User: The target is the NfeD-like C-terminal domain-containing protein from Spirulina.

Target sequence: MFNRNRQPSPRQFLNPWQGIATVYQTIHPNHPGRIYFQDSYWKAIAQNNQTIPSGATVEVLGRQGIELIVRQR

Starting antibody Fv, numbered sequentially along each chain: VH: QVQLVQSGGGLVKPGGSLRLSCAASGFTISRSRLSWIRQAPGKGLEWVSDIDASDGDTEYADFVKGRLTISRDNVKNSMYLHMNSLRVEDTAVYYCARDKLGYFVWGQGTLVTVSA VL: EIVMTQSPGTLSLSPGETATLSCRASQMANTLLFAWYQQRRGQAPRLLIYGASNRYTDTPDRFRGSGSGTDFILTISRLEPEDFAVYYCQYVKNAITTFGQGTKLEIK

Predicted starting complex, target first:
């Protein structure tokens, strides 16, 4: 919640958007999927722009606009 | 207490229309996925449609063929199933459900009967 | 597209016995996205087991879920009269929900 960054980015929100999530709908290159994170559903894109299949466990790294940025574990 | 209270069912003739309603309490639908599931008399469960209430994104089963349309109203904390061009085979109990990571918490069900 | 196949279709047992219900997925399934439901006659389905093995609120401890991969089992020990109902498995793949066809547990 607290903004500790010294370089706020309008494209990303830091720090309540970190943690572990489950992919509900497959994430594709250039096409957001959906993840279940913190008891809610979110659109998500892969940090490396690769496919992450439904059912995978991902790490949420941050937010860019209305999408969360994730990395497959 | 999480509840889904359904209304809007009834008897209609083939070709008719109905709107089913599902009112949520105990949670705010705006970050939820909500689904419709139906069950014909003596038959199993058949998933119909769902909606992500945050952005209105929808999915439909193939058999729907554009005749059934899901919608939501986040202000009223409610979801709807708009049913058009109804056929006798659409006769079923229709359930709304909250989707939590691929499992459902169900409303009480609403009977739709399509009969000449 | 994933298919969930339940067996047996009907299981006839007496109170006090143990029921074993099977659900087979046509593809490898993530246990986190697998659930079991009970439907008593005239009622809405209710969630029994989520994440393949976790009992939902108010699910008695005689209900146990197990399995992984393609094979999932619901075991109901010390059957009570209210346990004679229809049971459905469910899986979600890529935002598409699929139910098994159901197993009817009836009094012998």
């Amino acid at each position: 919640m607290f903004n500790r960054n010294r370089q706020p980015s309008p494209r990303q929100f830091l720090n309540p958007w970190q943690g572990i999530a489950t992919v509900y709908q497959t994430i594709h290159p250039n096409h957001p999927g959906r993840i279940y994170f913190q008891d809610s559903y979110w659109k998500a894109i892969a940090q490396n722009n690769q496919t992450i299949p439904s059912g995978a466990t991902v790490e949420v790294l941050g937010r860019q606009g209305i999408e969360l940025i994730v990395r497959q574990r | 207490q999480v509840q889904l209270v359904q209304s809007g069912g009834g008897l209609v003739k083939p070709g008719g229309s109905l709107r089913l309603s599902c009112a949520a309490s105990g949670f705010t639908i705006s970050r939820s996925r909500l689904s419709w599931i139906r069950q014909a008399p003596g038959k199993g469960l058949e998933w119909v449609s769902d909606i992500d209430a945050s952005d209105g994104d929808t999915e439909y089963a193939d058999f729907v063929k554009g005749r059934l349309t899901i919608s939501r109203d986040n202000v009223k904390n409610s979801m709807y199933l708009h049913m058009n061009s109804l056929r006798v085979e659409d006769t079923a109990v229709y359930y709304c459900a909250r989707d939590k990571l691929g499992y459902f918490v169900w409303g009480q069900g609403t009977l739709v009967t399509v009969s000449a | 597209e994933i298919v969930m196949t339940q067996s047996p279709g009907t299981l006839s047992l007496s109170p006090g016995e143990t029921a074993t219900l099977s659900c087979r997925a046509s593809q490898m399934a993530n246990t986190l996205l697998f659930a079991w439901y009970q439907q008593r006659r005239g009622q809405a389905p209710r969630l029994l087991i989520y994440g393949a093995s976790n009992r939902y609120t108010d699910t008695p401890d005689r209900f146990r879920g197990s399995g992984s991969g393609t094979d999932f089992i619901l075991t109901i020990s010390r059957l009570e009269p209210e346990d004679f109902a229809v049971y459905y498995c469910q899986y979600v793949k890529n935002a598409i929900t699929t139910f098994g066809q159901g197993t009817k547990l009836e009094i012998k």

Advisor: All structures here are predicted, and every binding outcome is computed from them rather than measured.

User: What happens with heavy D55Q in CDR-H2 and heavy K100F in CDR-H3?

Advisor: Predicted affinity decreases sharply. In the starting design, heavy D55 forms salt bridges with target R34 and K43, and heavy K100 forms one with target D39. The candidate has no reliable placement. Neutralizing both charges plausibly explains this, though their shares cannot be separated.

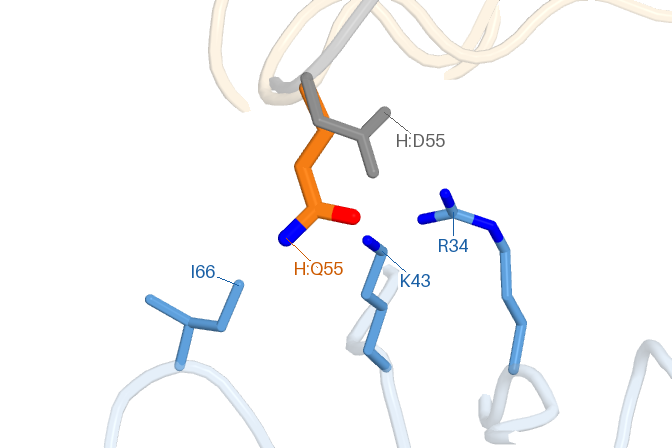
Heavy D55Q overlaid on the earlier pose near target R34 and K43, with the old side chain gray, the new one orange and target residues blue. Throughout, dashed lines are the polar contacts of just the one model drawn; a bond that most other predictions lack is treated as absent in the text.

User: And heavy D52S alone, in CDR-H2?

Advisor: It is predicted to be severely damaging. Heavy D52 lies against target R34 and pairs with its charge; with serine, the binding pose becomes uncertain. This isolated swap suggests that a small hydroxyl cannot replace the carboxylate.

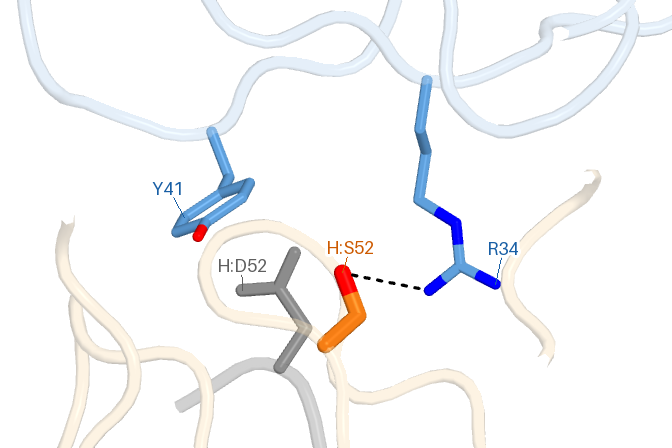
Heavy D52S with target R34 and Y41.

User: How about heavy R31S in CDR-H1, with heavy R98N and L101N in CDR-H3?

Advisor: The candidate is far inferior by the score and cannot be placed confidently. Originally, heavy R31 rests on target W42, and heavy R98 has no consistent contact. Heavy L101 sits against target T22 and Y36, with a backbone hydrogen bond to Y41. Polar asparagine may suit that spot poorly, but any of the swaps could contribute.

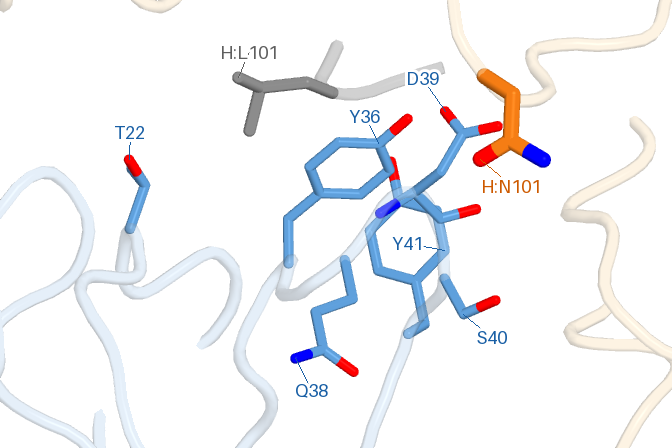
Heavy L101N overlaid on the earlier pose near target T22, Y36 and Y41.

User: What about heavy S54I in CDR-H2, heavy G102D in CDR-H3 and light L33R in CDR-L1?

Advisor: Predicted affinity decreases, so the starting design remains the current lead. The original residues only graze target R34, Y41 and G55, respectively, and the candidate lacks a dependable pose. Added bulk or charge may be unwelcome, but such faint contacts explain little.

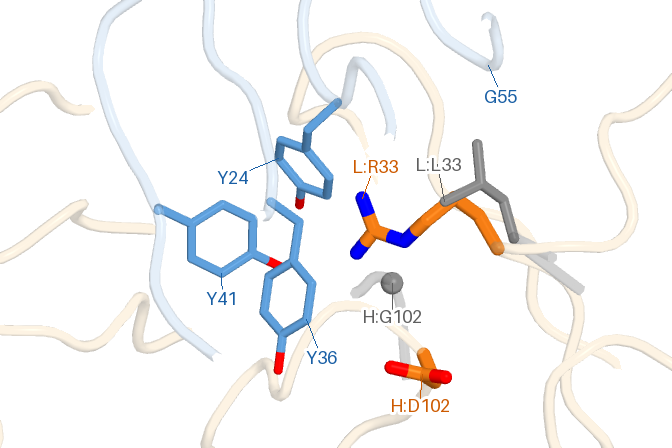
Light L33R and heavy G102D overlaid on the earlier pose near target Y24, Y36, Y41 and G55.

User: How do heavy R33T, D57L and L101F fare, one in each heavy CDR?

Advisor: Together they are predicted to be very damaging, leaving the pose unresolved. Heavy R33 normally lies against target Y24 and Y41, heavy D57 forms a salt bridge with target R34, and heavy L101 meets target T22 and Y36. Short threonine may cover the tyrosines poorly, and leucine at 57 cannot pair with a charge, but no cause is isolated.

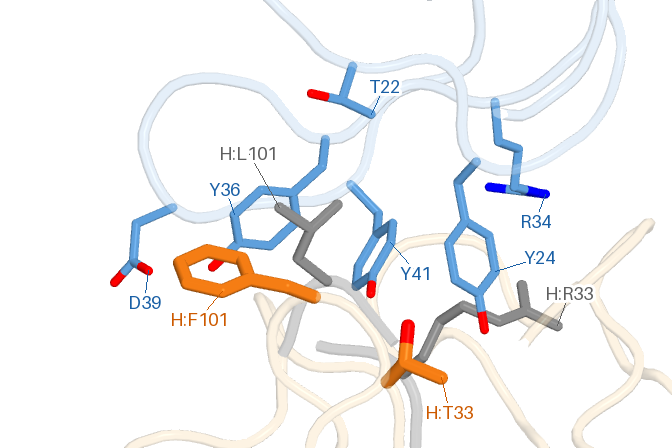
Heavy L101F and R33T overlaid on the earlier pose near target T22, Y24, Y36 and Y41.

User: And heavy R31Y and L101R, with light V92L in CDR-L3?

Advisor: Predicted affinity drops steeply, and no trustworthy pose emerges. The swaps affect heavy R31 against target W42, heavy L101 against target T22 and Y36, and light V92 against target Y24. A charge replacing leucine, or crowding beside Y24, could be responsible.

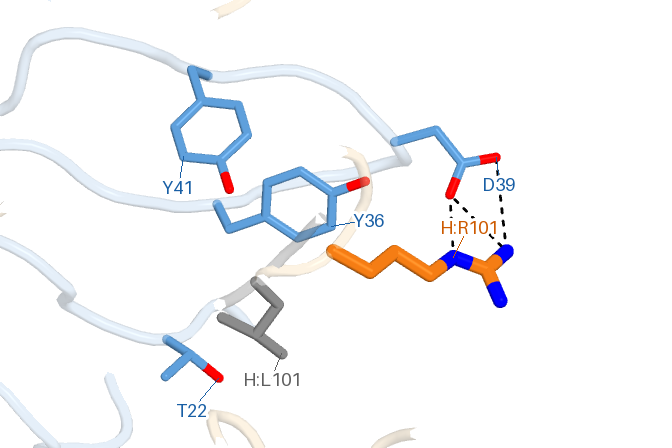
Heavy L101R with target T22, Y36, D39 and Y41.

User: What does heavy R31N do alone?

Advisor: Predicted affinity increases, making this the current lead. Arginine's contact with target W42 gives way to asparagine brushing target S40, and heavy D99 loses its hydrogen bond to target Y24. These contacts do not explain the gain, but the arginine on W42 appears dispensable.

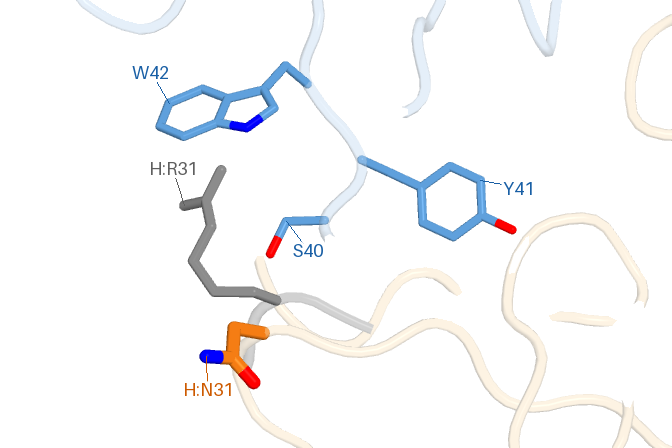
Heavy R31N with target S40, Y41 and W42.

User: On that background, what about heavy D55A, L101G and G102P?

Advisor: This candidate is inferior by the score. Heavy A55 gives up the salt bridge to target R34 and only skims K43. Heavy G101 trades leucine's contact with target Y36 and backbone hydrogen bond to Y41 for a backbone hydrogen bond to Y36, while heavy P102 newly leans on that ring.

Elsewhere, heavy D57 switches from target R34 to K43, heavy E59 pairs with R34, and heavy D52 hydrogen-bonds to target Y24. The rearrangement apparently fails to repay the losses.

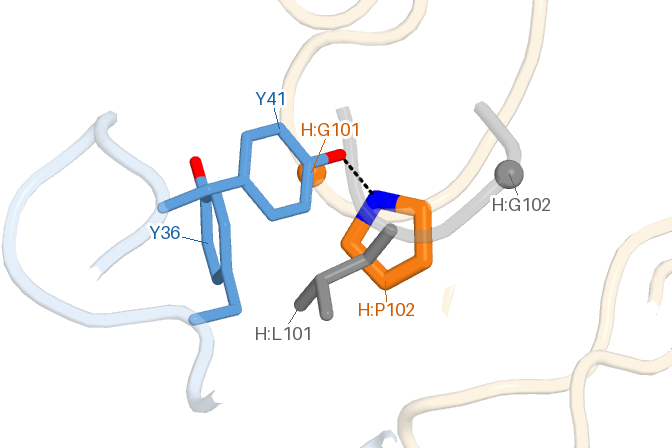
Heavy L101G and G102P near target Y36 and Y41, with the old binder overlaid on the new pose.

User: What about the conservative swap heavy K100R?

Advisor: It is predicted to be damaging. Arginine keeps the salt bridge to target D39 but loses lysine's close fit against Y36 and D39. Shape therefore seems to matter here as well as charge.

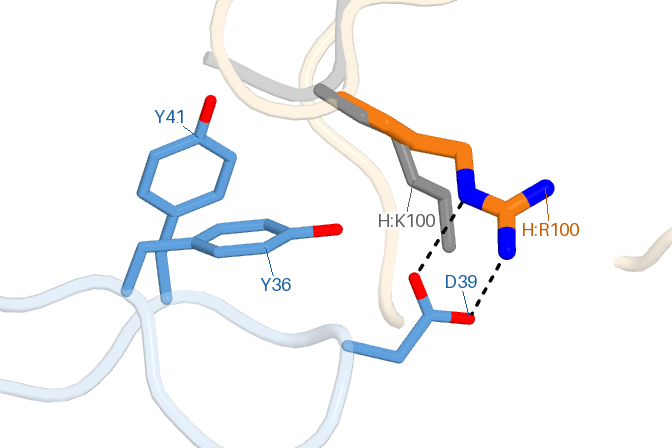
Heavy K100R with target Y36, D39 and Y41.

User: How about heavy D99R in CDR-H3 with light N94D in CDR-L3?

Advisor: The pair is predicted to be advantageous and joins R31N in the current lead. Heavy D99 only grazes target Y24 and Y41, whereas arginine lies against both and hydrogen-bonds to Y24; its length and flat charged tip suit aromatic rings. Light D94 keeps asparagine's hydrogen bonds to target T26 and S54 and fits closer against S54.

The backbone hydrogen bond to target Y41 also passes from heavy L101 to K100, which leaves target Y36, while L101 gains contact with target T22. Neither swap can take sole credit.

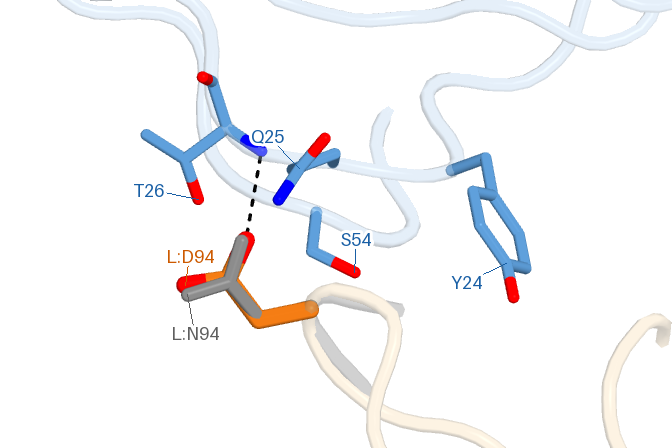
Light N94D with target Y24, Q25, T26 and S54.

User: And heavy D55L with light D94G?

Advisor: Predicted affinity falls greatly, with no convincing placement. Leucine cannot keep heavy D55's salt bridge to target R34, and glycine has no side chain to reproduce light D94's hydrogen bonding at target T26. Losing polar anchors on both chains is a likely explanation.

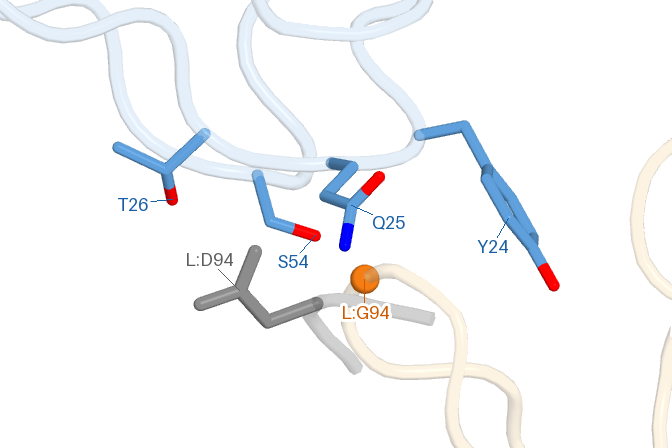
Light D94G overlaid on the earlier pose near target Q25, T26 and S54.

User: What happens with heavy R33H?

Advisor: It is inferior to the current lead by the score. Histidine still meets target Y24 and Y41 and removes the like-charge pairing with target R34, while heavy D55 gains a salt bridge to target K43. Those changes look favorable, so the contacts leave the decline unexplained.

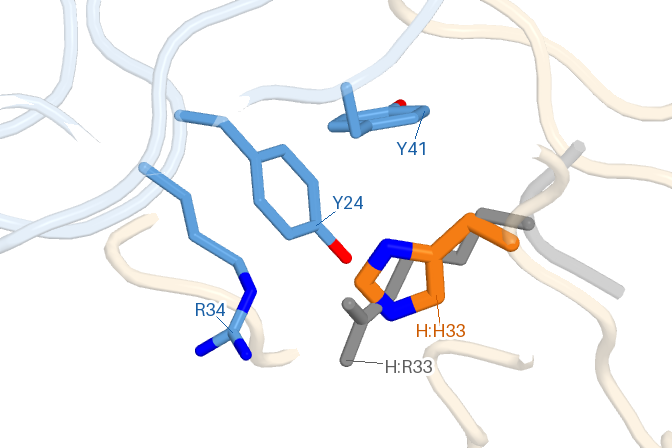
Heavy R33H with target Y24, R34 and Y41.

User: And heavy D57S with L101F?

Advisor: Predicted affinity decreases. Heavy S57 offers target R34 only a hydrogen bond, in place of aspartate's salt bridge and close fit. Heavy F101 keeps leucine's contacts with target T22 and Y36, and heavy D55 gains a salt bridge to target K43. The lost charge is a plausible cause, though phenylalanine may contribute.

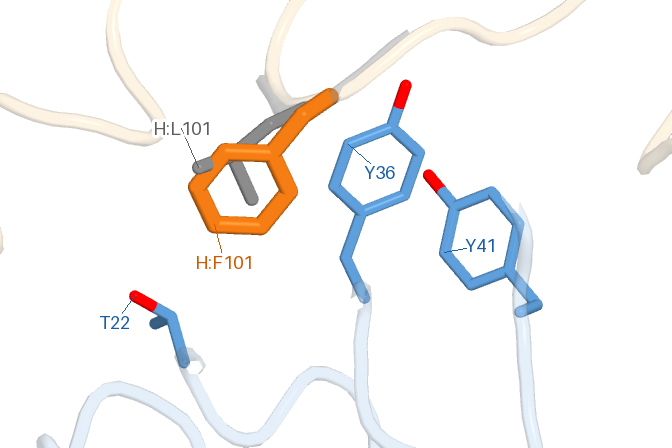
Heavy L101F with target T22, Y36 and Y41.

User: What about heavy R99F with light V92E and D94Q?

Advisor: The combination is predicted to be highly damaging, and its pose is uncertain. Phenylalanine cannot make heavy R99's hydrogen bond to target Y24, and glutamate puts a charge where light V92 meets that ring. Glutamine may be too long for light D94's bonds to target T26. Any of these could matter.

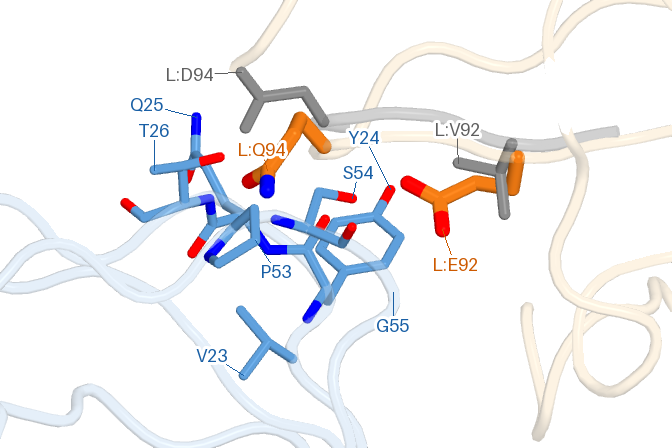
Light D94Q and V92E overlaid on the earlier pose near target Y24, T26 and S54.

User: How do light L33F, K93N and A95G fare, across CDR-L1 and CDR-L3?

Advisor: The candidate is superior by the score and becomes the current lead. Light L33 only brushes target T22 and G55, whereas phenylalanine settles against Y24 and G55. Light N93 loses lysine's faint contact with target S54. Light G95 only skims target Y24 and Q25, giving up alanine's close fit and backbone hydrogen bond to Y24, and light D94 loses its backbone bond to S54. The new aromatic contact may outweigh these losses, but it is not tested alone.

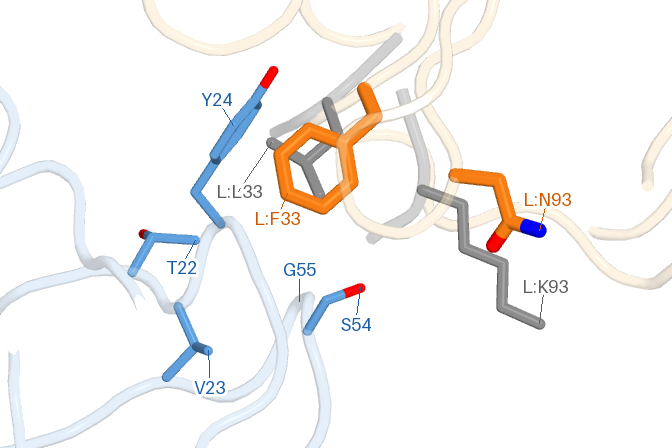
Light L33F and K93N with target T22, Y24, S54 and G55.

User: Which design is best overall?

Advisor: The current lead, carrying heavy R31N and D99R with light L33F, K93N, N94D and A95G. It is far superior to the start by the score, with a moderately confident predicted interface.

Its sequence is: VH: QVQLVQSGGGLVKPGGSLRLSCAASGFTISNSRLSWIRQAPGKGLEWVSDIDASDGDTEYADFVKGRLTISRDNVKNSMYLHMNSLRVEDTAVYYCARRKLGYFVWGQGTLVTVSA VL: EIVMTQSPGTLSLSPGETATLSCRASQMANTLFFAWYQQRRGQAPRLLIYGASNRYTDTPDRFRGSGSGTDFILTISRLEPEDFAVYYCQYVNDGITTFGQGTKLEIK

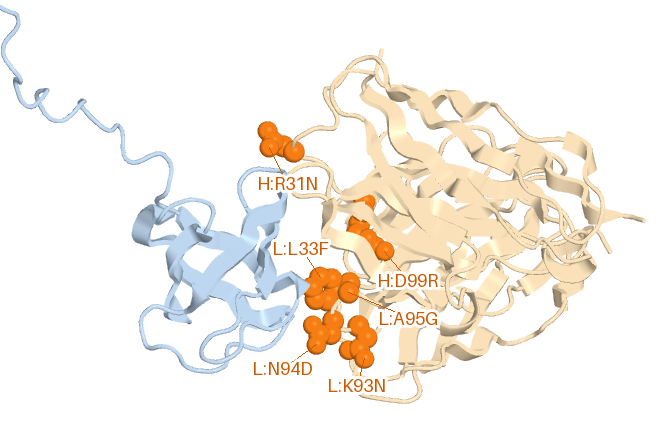
The final complex, with the target pale blue, the binder pale orange and side chains that differ from the start as orange spheres.

User: What does this target want from a binder?

Advisor: The predictions favor surrounding its tyrosines. Heavy R33 and R99 cover target Y24 and Y41, light F33 and V92 add nonpolar contact with Y24, heavy D50 hydrogen-bonds to it, and heavy L101 covers target T22 and Y36.

Around these, they favor complementary charges: aspartates at heavy 52, 55 and 57 beside target R34, and heavy R98 and K100 opposite target D39. Polar groups complete the site, with heavy N31 at target S40, heavy E59 at Q25, light N30 at G55, and a short hydrogen-bonding side chain such as light D94 at T26.

The clearest swaps to avoid are heavy D52S, K100R and R33H, each predicted to be damaging alone. Neutralizing heavy 55 or 57, replacing heavy L101, or putting glycine or glutamine at light 94 also looks unfavorable, though that evidence comes only from combined swaps.